User: How can a small helical binder cover a patch of exposed hydrocarbon while also suiting the acidic and basic side chains around it? That is the problem at this site on an HTH hxlR-type domain-containing protein.

The target: MTMAESEPMCPERLLLEHVTSRWGTLALIALLDRPHRFGELRREIGSVSEKMLTQTLRTLERDGLVHRDAKPVIPPRVDYSLTALGREAAEQVRDLAHWTERRMAAVERSRGAYDAARV

The starting minibinder, 73 residues long: GPPEREAGRESVERLFERKAERVARAPPAERERELDLFRTFKALYAYLFLREFPDLPPRMRALLEDLERRVRQ

Predicted structure:
């Protein structure tokens, strides 16, 4: 192996990318609330194409964060839900979002003081 | 192009109006949970879509303020 070869992506970076991606983040939060069929999930997230949501759910399923329950019936019925690990990930995302909402007044005060000190 | 961006913006606005209606109509026992979900989506959308929809956050903030008042009755 030469020094010119690119280094492989570390496993932690790939997981973080999936969990913090635009559609991964929103899918995790929607599924934290309740299980959904594909169409319901797409409606809850909004603005996502079928292709992108399919790719997102496959990625999260491969990571072990999403469970896909495909029933062998006609017409096909597929329900998505979080695994225990997926719930942990989604709760971290929710908690970060809550922290930003809760602490915005303190941040705004800090920004105001900083800006006022600059002449 | 522009028609596609405008349709996307309107779709996100309708999404949040629909979510707000769900919170407002939720049974009292479920309202805090539904409001919490709304807050979470609002915070994430503001971050994830700021470039596409810079005018969306003030509208979403107004909706949240109205919902918080209603839930806290």
């Amino acid at each position: 192996m030469t020094m010119a070869e690119s280094e492989p992506m570390c496993p932690e970076r790939l997981l973080l990318e999936h969990v913090t991606s635009r559609w991964g983040t929103l899918a995790l939060i929607a599924l934290l609330d309740r299980p959904h069929r594909f169409g319901e999930l797409r409606r809850e997230i909004g603005s996502v194409s079928e292709k992108m949501l399919t790719q997102t759910l496959r990625t999260l399923e491969r990571d072990g964060l999403v469970h896909r329950d495909a029933k062998p019936v006609i017409p096909p019925r597929v329900d998505y839900s979080l695994t225990a690990l997926g719930r942990e990930a989604a709760e971290q995302v929710r908690d970060l979002a809550h922290w930003t909402e809760r602490r915005m007044a303190a941040v705004e005060r800090s920004r105001g003081a900083y800006d006022a000190a600059r002449v | 192009g522009p028609p596609e961006r405008e349709a996307g913006r309107e779709s996100v606005e309708r999404l949040f109006e629909r979510k707000a209606e769900r919170v407002a109509r939720a049974p009292p026992a479920e309202r805090e949970r539904e409001l919490d979900l709304f807050r979470t989506f609002k915070a994430l959308y503001a971050y994830l879509f700021l470039r596409e929809f810079p005018d969306l956050p003030p509208r979403m903030r107004a909706l949240l303020e109205d919902l918080e008042r209603r839930v806290r009755q």

Advisor: All structures and outcomes here are computed, not measured. The binder's second helix lies across target Leu26, Ile29 and Ala30, while its first helix runs beside target Arg43 to Ser47. Each step makes one or more mutations in the best design so far.

User: What happens with glutamate in place of Val12 and isoleucine in place of Leu44?

Advisor: Val12, on the first helix, grazes target Ser47; Leu44, on the second, nestles among target Thr25, Ile29, Val93 and Ala97. Predicted affinity decreases, and no reliable pose emerges. Isoleucine's branching near the backbone may fit poorly, but either mutation could be responsible.

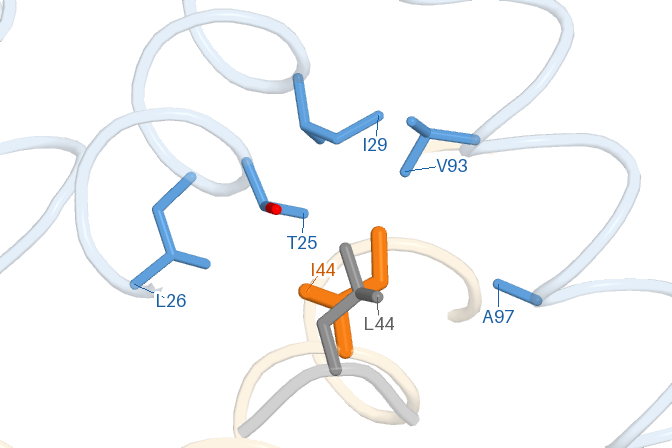
Isoleucine (orange) in place of Leu44 (gray), with target Thr25, Ile29, Val93 and Ala97 (blue). These views use one predicted model apiece and draw its polar contacts as dashes; a bond that most other predictions lack is treated as absent in the text.

User: And asparagine in place of Val12, tryptophan in place of Arg18 and glutamine in place of Arg33?

Advisor: Val12 skims target Ser47, Arg18 hydrogen-bonds to the backbone of target Arg43, and Arg33 forms a salt bridge with target Asp33. Predicted affinity decreases sharply. The binder's placement becomes uncertain, so losing those polar links is only a possible cause.

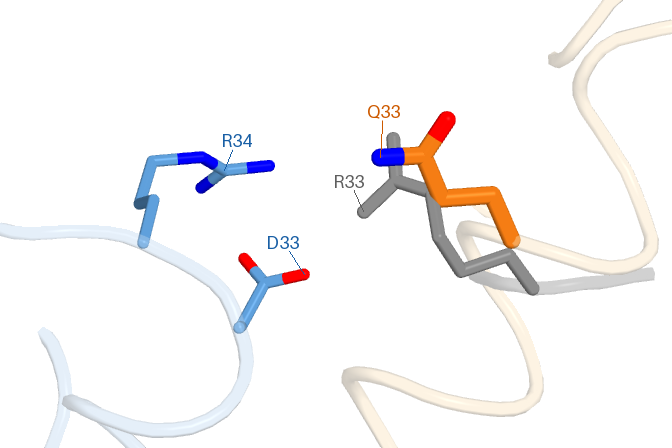
Glutamine in place of Arg33, overlaid on the earlier pose beside target Asp33 and Arg34.

User: What about proline in place of Phe41 and glycine in place of Phe49?

Advisor: Phe41 covers target Leu26, Ile29 and Ala30, while Phe49 rests against target Arg22 and Trp23. There is a large decrease in predicted affinity, with no dependable pose. Both rings go, and both replacements tend to destabilize helices, so packing and helix shape probably suffer together.

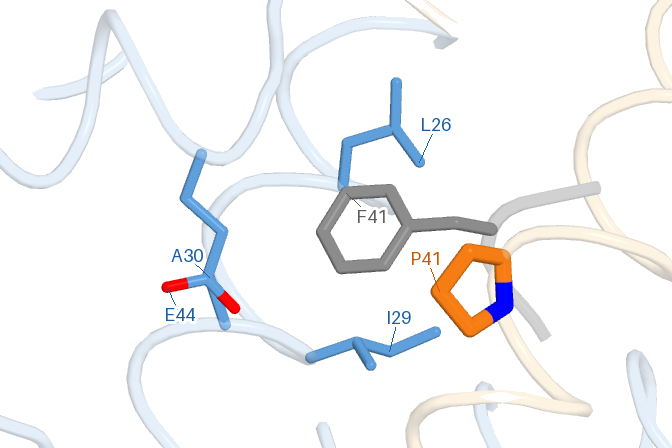
Proline in place of Phe41, with target Leu26, Ile29 and Ala30.

User: How does glutamine in place of Glu52 fare?

Advisor: Glu52, late in the second helix, makes a salt bridge with target Arg22. Predicted affinity decreases steeply, and the binder cannot be placed reliably. Glutamine has nearly the same shape but no charge, suggesting that the negative charge matters in this design.

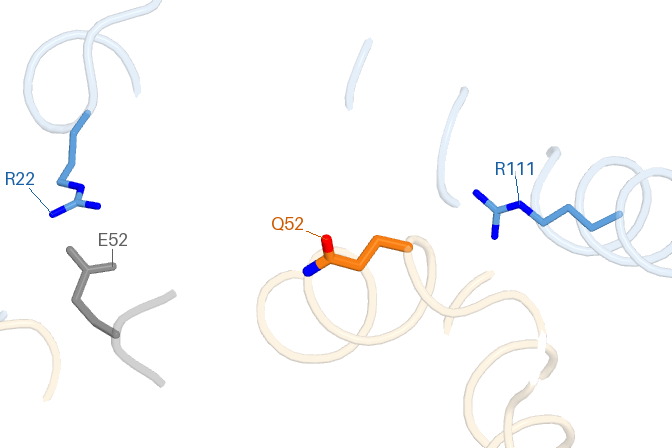
Glutamine in place of Glu52, overlaid on the earlier pose with target Arg22 and Arg111.

User: And phenylalanine in place of Val12 with glutamine in place of Leu48?

Advisor: Val12 brushes target Ser47, and Leu48 lies against target Arg22, Thr25 and Leu26. The pair decreases predicted affinity. Phe12 finds no lasting partner. Gln48 keeps its contact with target Arg22 and hydrogen-bonds to the backbone of target Thr20, but leaves Thr25 and Leu26; binder Glu52 also loses its salt bridge. The new bond may not repay those losses.

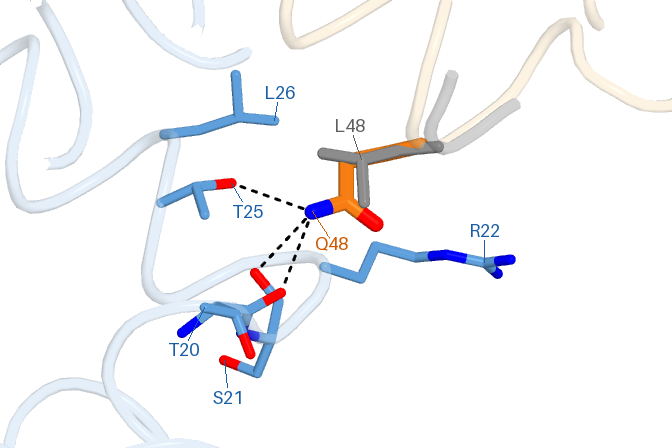
Glutamine in place of Leu48, with target Thr20, Arg22, Thr25 and Leu26.

User: What about serine in place of Asp36, phenylalanine in place of Lys42 and phenylalanine in place of Tyr45?

Advisor: Along the second helix, Asp36 hydrogen-bonds to target His98 and Lys42 pairs with target Glu101. Tyr45 touches target Leu26 and hydrogen-bonds to the backbone of target Ile45 and Gly46. Predicted affinity decreases. Ser36 and Phe45 make only glancing contacts, and Phe42 has no steady one. The lost polar interactions probably contribute, in unknown shares.

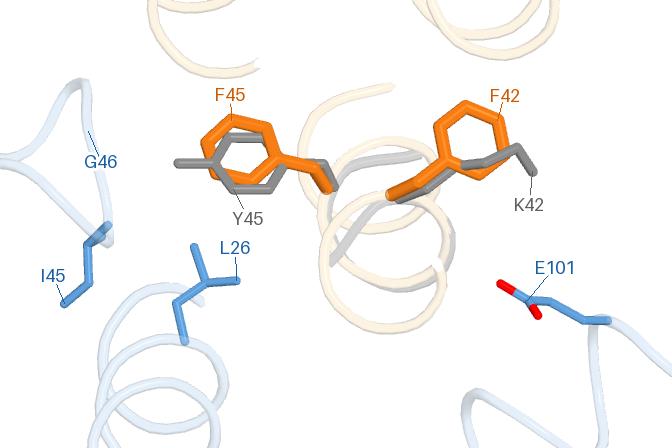
Phenylalanine in place of both Tyr45 and Lys42, with target Leu26, Ile45, Gly46 and Glu101.

User: What comes of arginine in place of Glu10 and tryptophan in place of Leu48?

Advisor: Glu10, on the first helix, has no steady partner. Leu48 touches target Arg22, Thr25 and Leu26, with a backbone hydrogen bond to that arginine. Predicted affinity increases, and this replaces the start as the best design so far.

Trp48 keeps the backbone bond, lies against target Ser21 and Arg22, and hydrogen-bonds to target Thr25. Binder Leu44 also reaches target Leu26. The indole offers a broad face and an NH donor, which plausibly suits this partly polar edge. Arg10 makes no steady contact, though it could contribute indirectly.

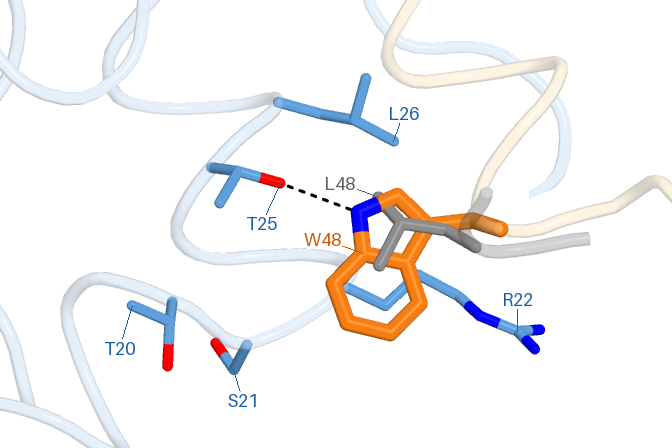
Tryptophan in place of Leu48, with target Ser21, Arg22, Thr25 and Leu26.

User: And leucine in place of Phe41 with leucine in place of Glu52?

Advisor: Phe41 still spans target Leu26, Ile29 and Ala30, while Glu52 now only grazes target Arg22. Predicted affinity decreases greatly, leaving no trustworthy pose. Leucine may cover the patch less well than a ring, and the lost charge may matter too.

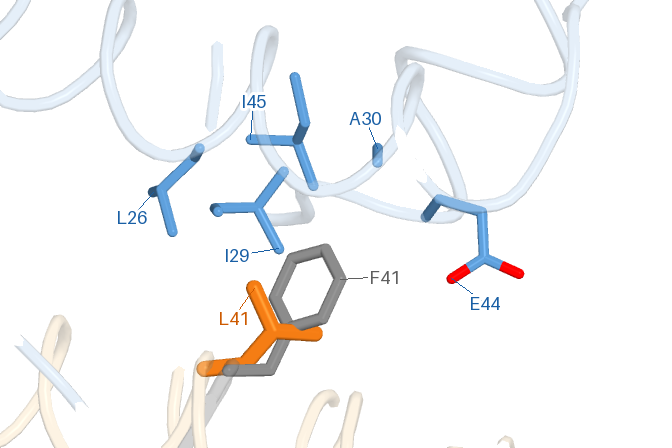
Leucine in place of Phe41, with target Leu26, Ile29 and Ala30.

User: What does asparagine in place of Val12 do alone?

Advisor: Val12 lightly touches target Ser47. The mutation sharply decreases predicted affinity. Asn12 gains a hydrogen bond to that serine, but binder Phe41 shifts from target Ala30 toward Glu44 and Ile45. Binder Ala43 loses target Ala97, and binder Leu44 loses target Leu26. In this setting, the bond may come at the expense of central packing.

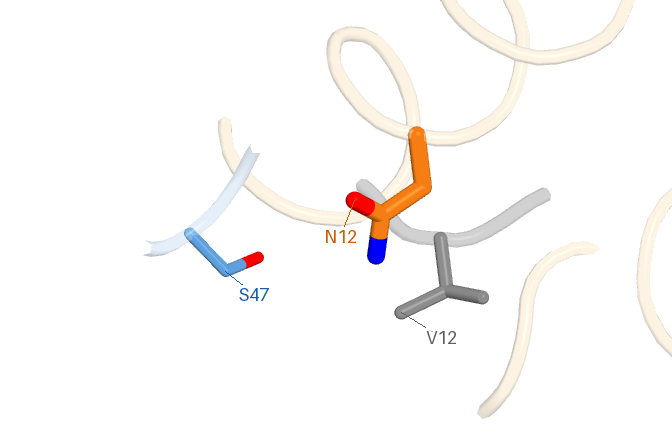
Asparagine in place of Val12, with target Ser47.

User: And valine in place of Ala43?

Advisor: Ala43, on the second helix, sits against target Ala97 and Glu101. Predicted affinity is essentially unchanged, so the mutation is not kept. Valine retains both contacts. Gains elsewhere, including a salt bridge from binder Arg39 to target Glu101, may offset packing lost at target Ala30 and Leu26.

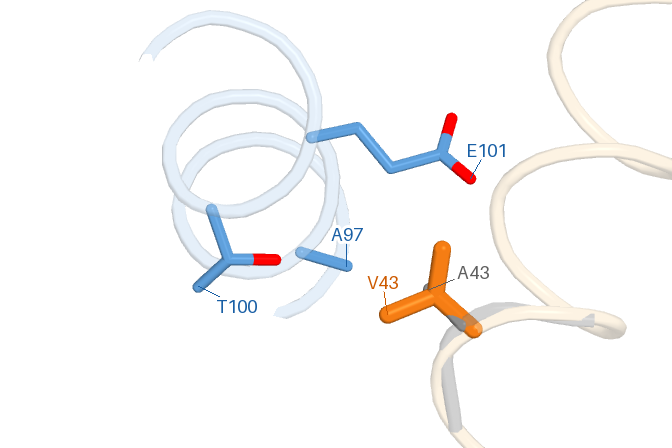
Valine in place of Ala43, with target Ala97, Thr100 and Glu101.

User: What about tyrosine in place of Lys19 and asparagine in place of Arg33?

Advisor: Lys19, on the first helix, holds target Glu44 through a salt bridge and a bond to its backbone; Arg33 pairs with target Asp33. A large decrease in predicted affinity follows, without a reliable pose. Removing two positive partners of the target's acids is a likely reason.

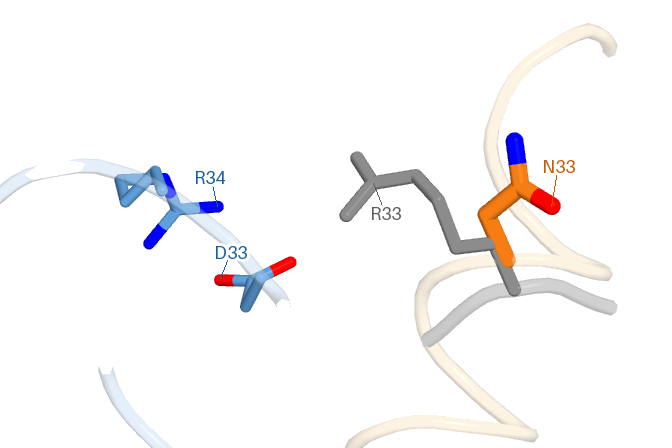
Asparagine in place of Arg33, overlaid on the earlier pose beside target Asp33 and Arg34.

User: How about glutamate in place of Arg18 and serine in place of Tyr45?

Advisor: Arg18 now only skims target Arg43. Tyr45 rests on target Leu26 and hydrogen-bonds to target Ile45, Gly46 and Ser47. Predicted affinity decreases. Glu18 finds no steady partner, Ser45 scarcely reaches target Leu26, and binder Phe41 slips off target Ile29 and Ala30. Serine keeps a hydroxyl but is probably too short to deliver it.

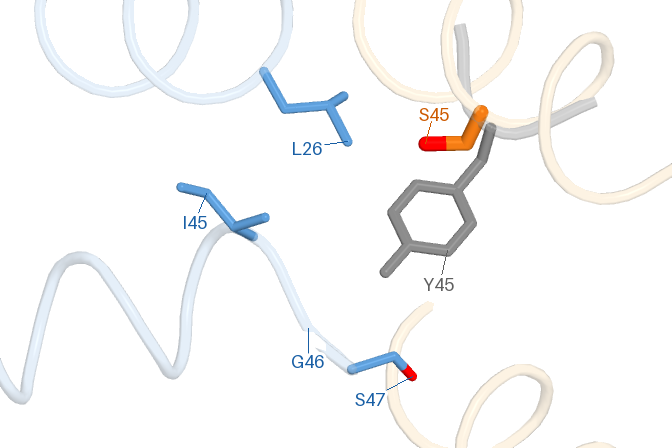
Serine in place of Tyr45, with target Leu26, Ile45, Gly46 and Ser47.

User: And glutamate in place of Asp36 with valine in place of Phe41?

Advisor: Asp36 leans on target His98, and Phe41 on target Leu26, Ile29 and Ala30. This step decreases predicted affinity. Glu36 merely brushes the histidine, and Val41 the isoleucine. Valine seems too small for the patch, though its effect is not isolated.

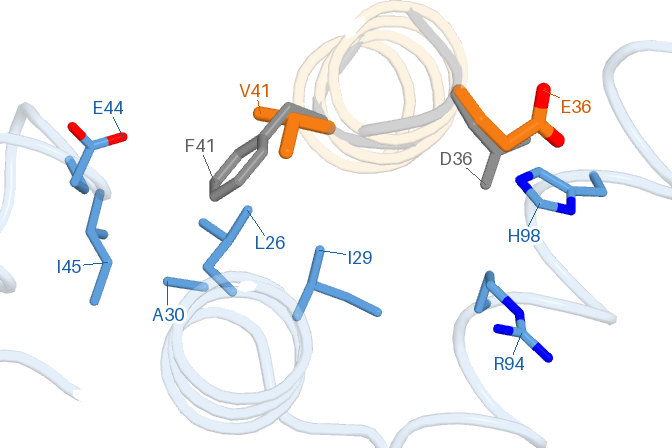
Valine in place of Phe41 and glutamate in place of Asp36, with target Leu26, Ile29, Ala30 and His98.

User: What happens with isoleucine in place of both Phe41 and Tyr45?

Advisor: Both rings touch target Leu26, with Phe41 extending to target Ile29 and Ala30, and Tyr45 bonding to target Ile45 through Ser47. Predicted affinity decreases steeply, and the pose is uncertain. Hydrophobicity alone apparently cannot replace the flat rings and the hydroxyl.

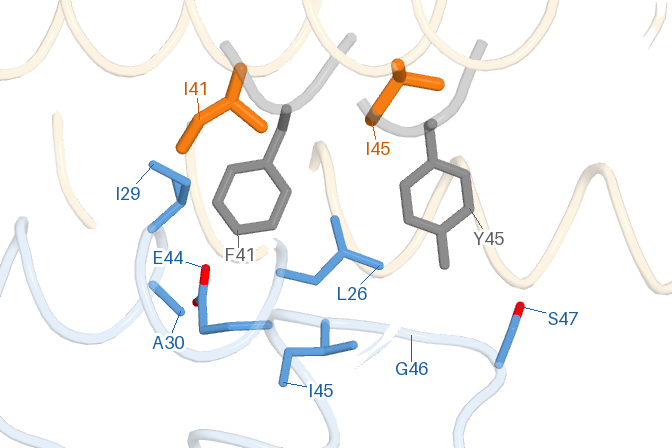
Isoleucine in place of Phe41 and Tyr45, overlaid on the earlier pose with target Leu26, Ile29, Ala30 and Ile45.

User: And alanine in place of Ser11, asparagine in place of Val12 and alanine in place of Leu67?

Advisor: Val12 grazes target Ser47; neither its neighbor Ser11 nor Leu67, on the third helix, steadily touches the target. Predicted affinity increases, and all three mutations join the best design so far.

Asn12 hydrogen-bonds to target Ser47, this time with central packing intact, while neither alanine makes a steady contact. The same bond accompanies a large loss when asparagine comes alone, so it cannot explain the gain. One or both alanines may help the helices accommodate it.

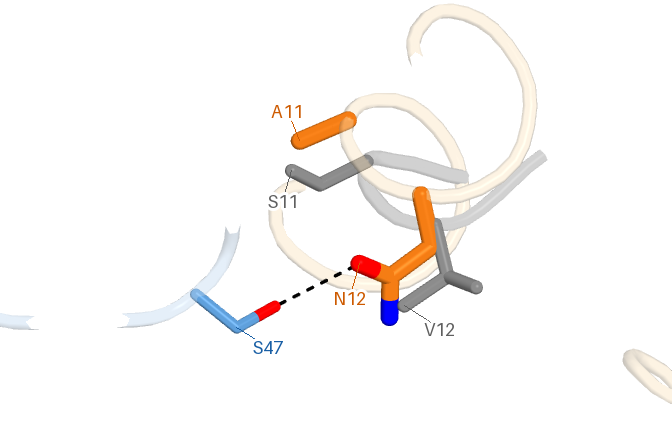
Asparagine in place of Val12 and alanine in place of Ser11, with target Ser47.

User: What about valine in place of Ala43 with lysine in place of Ala46?

Advisor: Ala43 meets target Ala97 and Glu101; Ala46, a turn along, has no steady target contact. Predicted affinity decreases. Val43 keeps both contacts and Lys46 adds none, but binder Asn12 loses its hydrogen bond and binder Phe41 leaves target Ile29 and Ala30. Since valine is tolerated in an earlier design, lysine or the combination may be shifting the helices.

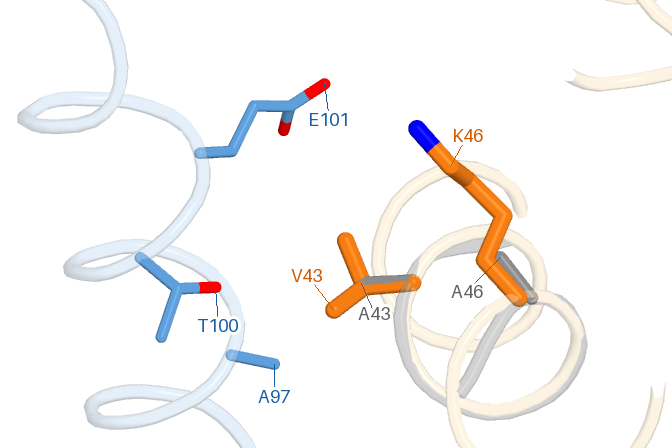
Valine in place of Ala43 and lysine in place of Ala46, with target Ala97, Thr100 and Glu101.

User: And tryptophan in place of Glu34, asparagine in place of Asp36 and leucine in place of Ala43?

Advisor: Glu34 sits near the like charge of target Asp33 but pairs with target Arg34. Asp36 contacts target His98, and Ala43 target Ala97 and Glu101. Predicted affinity decreases greatly. With no dependable pose, lost charges and crowding by larger side chains remain guesses.

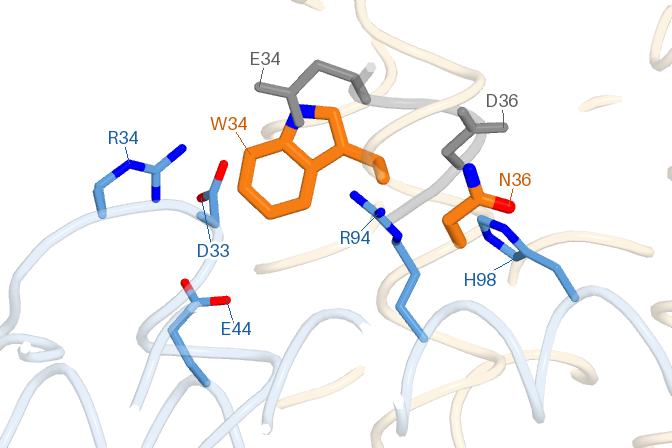
Tryptophan in place of Glu34 and asparagine in place of Asp36, overlaid on the earlier pose with target Asp33, Arg34 and His98.

User: What comes of valine in place of Phe41, histidine in place of Tyr45 and glutamate in place of Phe49?

Advisor: Phe41 covers the central patch, Tyr45 links target Leu26 to the stretch around Gly46, and Phe49 touches target Arg22, Trp23 and Ser47. The decrease in predicted affinity is large, and no pose is convincing. Stripping so much nonpolar surface from one helix face probably undermines the interface.

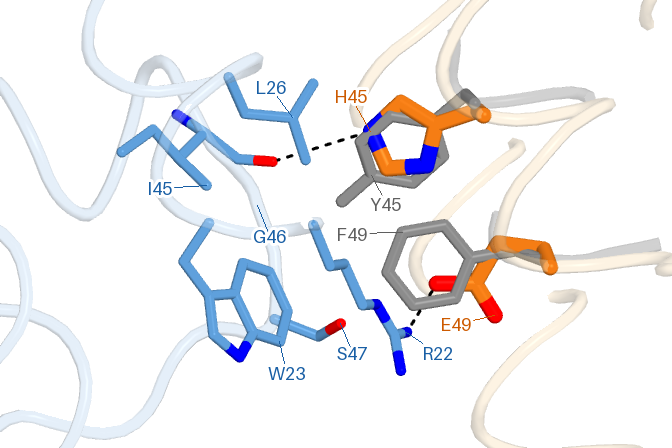
Histidine in place of Tyr45 and glutamate in place of Phe49, with target Arg22, Trp23, Leu26 and Ser47.

User: And alanine in place of Leu15?

Advisor: Leu15, on the first helix, skims target Arg43 through Gly46. Predicted affinity increases, and the mutation is kept. Ala15 touches the same stretch just as lightly, but binder Ala11 now rests on target Gly46, and binder Asn12 adds a bond to the backbone of target Ser47. Binder Tyr45 gives up its bonds to those two residues, and binder Phe49 leaves the serine. A smaller side chain may let the first helix settle closer to this loop.

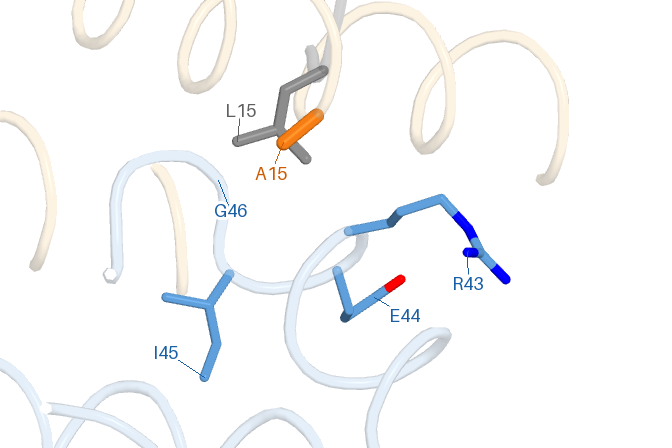
Alanine in place of Leu15, with target Arg43, Glu44, Ile45 and Gly46.

User: Where does that leave the design?

Advisor: The overall best carries Arg10, Ala11, Asn12, Ala15, Trp48 and Ala67, with a large increase in predicted affinity over the start and a confidently modelled interface.

Its sequence: GPPEREAGRRANERAFERKAERVARAPPAERERELDLFRTFKALYAYWFLREFPDLPPRMRALLEDAERRVRQ

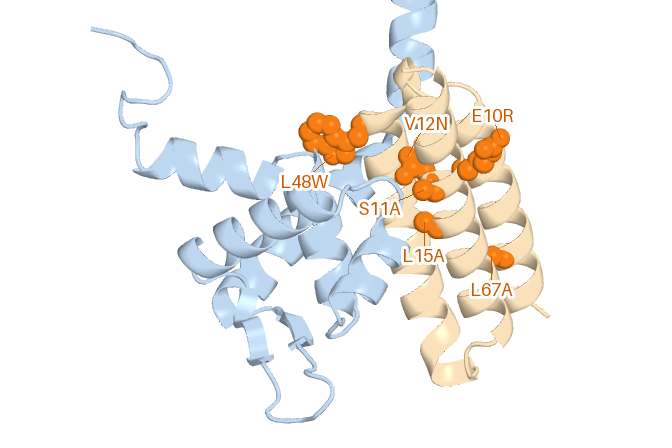
The final complex, with the target pale blue, the binder pale orange and side chains that differ from the start as orange spheres.

User: What does this target want from a binder?

Advisor: The predictions favor an aromatic, nonpolar face on the second helix: Phe41 and Leu44 over target Leu26 and Ile29, and Phe49 against target Arg22 and Trp23. At the edges, they favor rings that also hydrogen-bond, with Tyr45 reaching the backbone of target Ile45 and Trp48 reaching target Thr25.

Around that face, they favor complementary partners, most clearly binder Glu52 for target Arg22. Binder Lys19, Arg33, Asp36 and Lys42 meet target Glu44, Asp33, His98 and Glu101 respectively, though their support comes only from combined mutations. Beside the target's Gly46 and Ser47 loop, the favored arrangement is small side chains at binder positions 11 and 15, with Asn12 favored only in the company of Ala11 and Ala67.

The predictions argue against replacing the central rings with smaller or aliphatic side chains, putting helix breakers in the binding helix, removing salt-bridge charges, or gaining a peripheral hydrogen bond at the cost of central packing.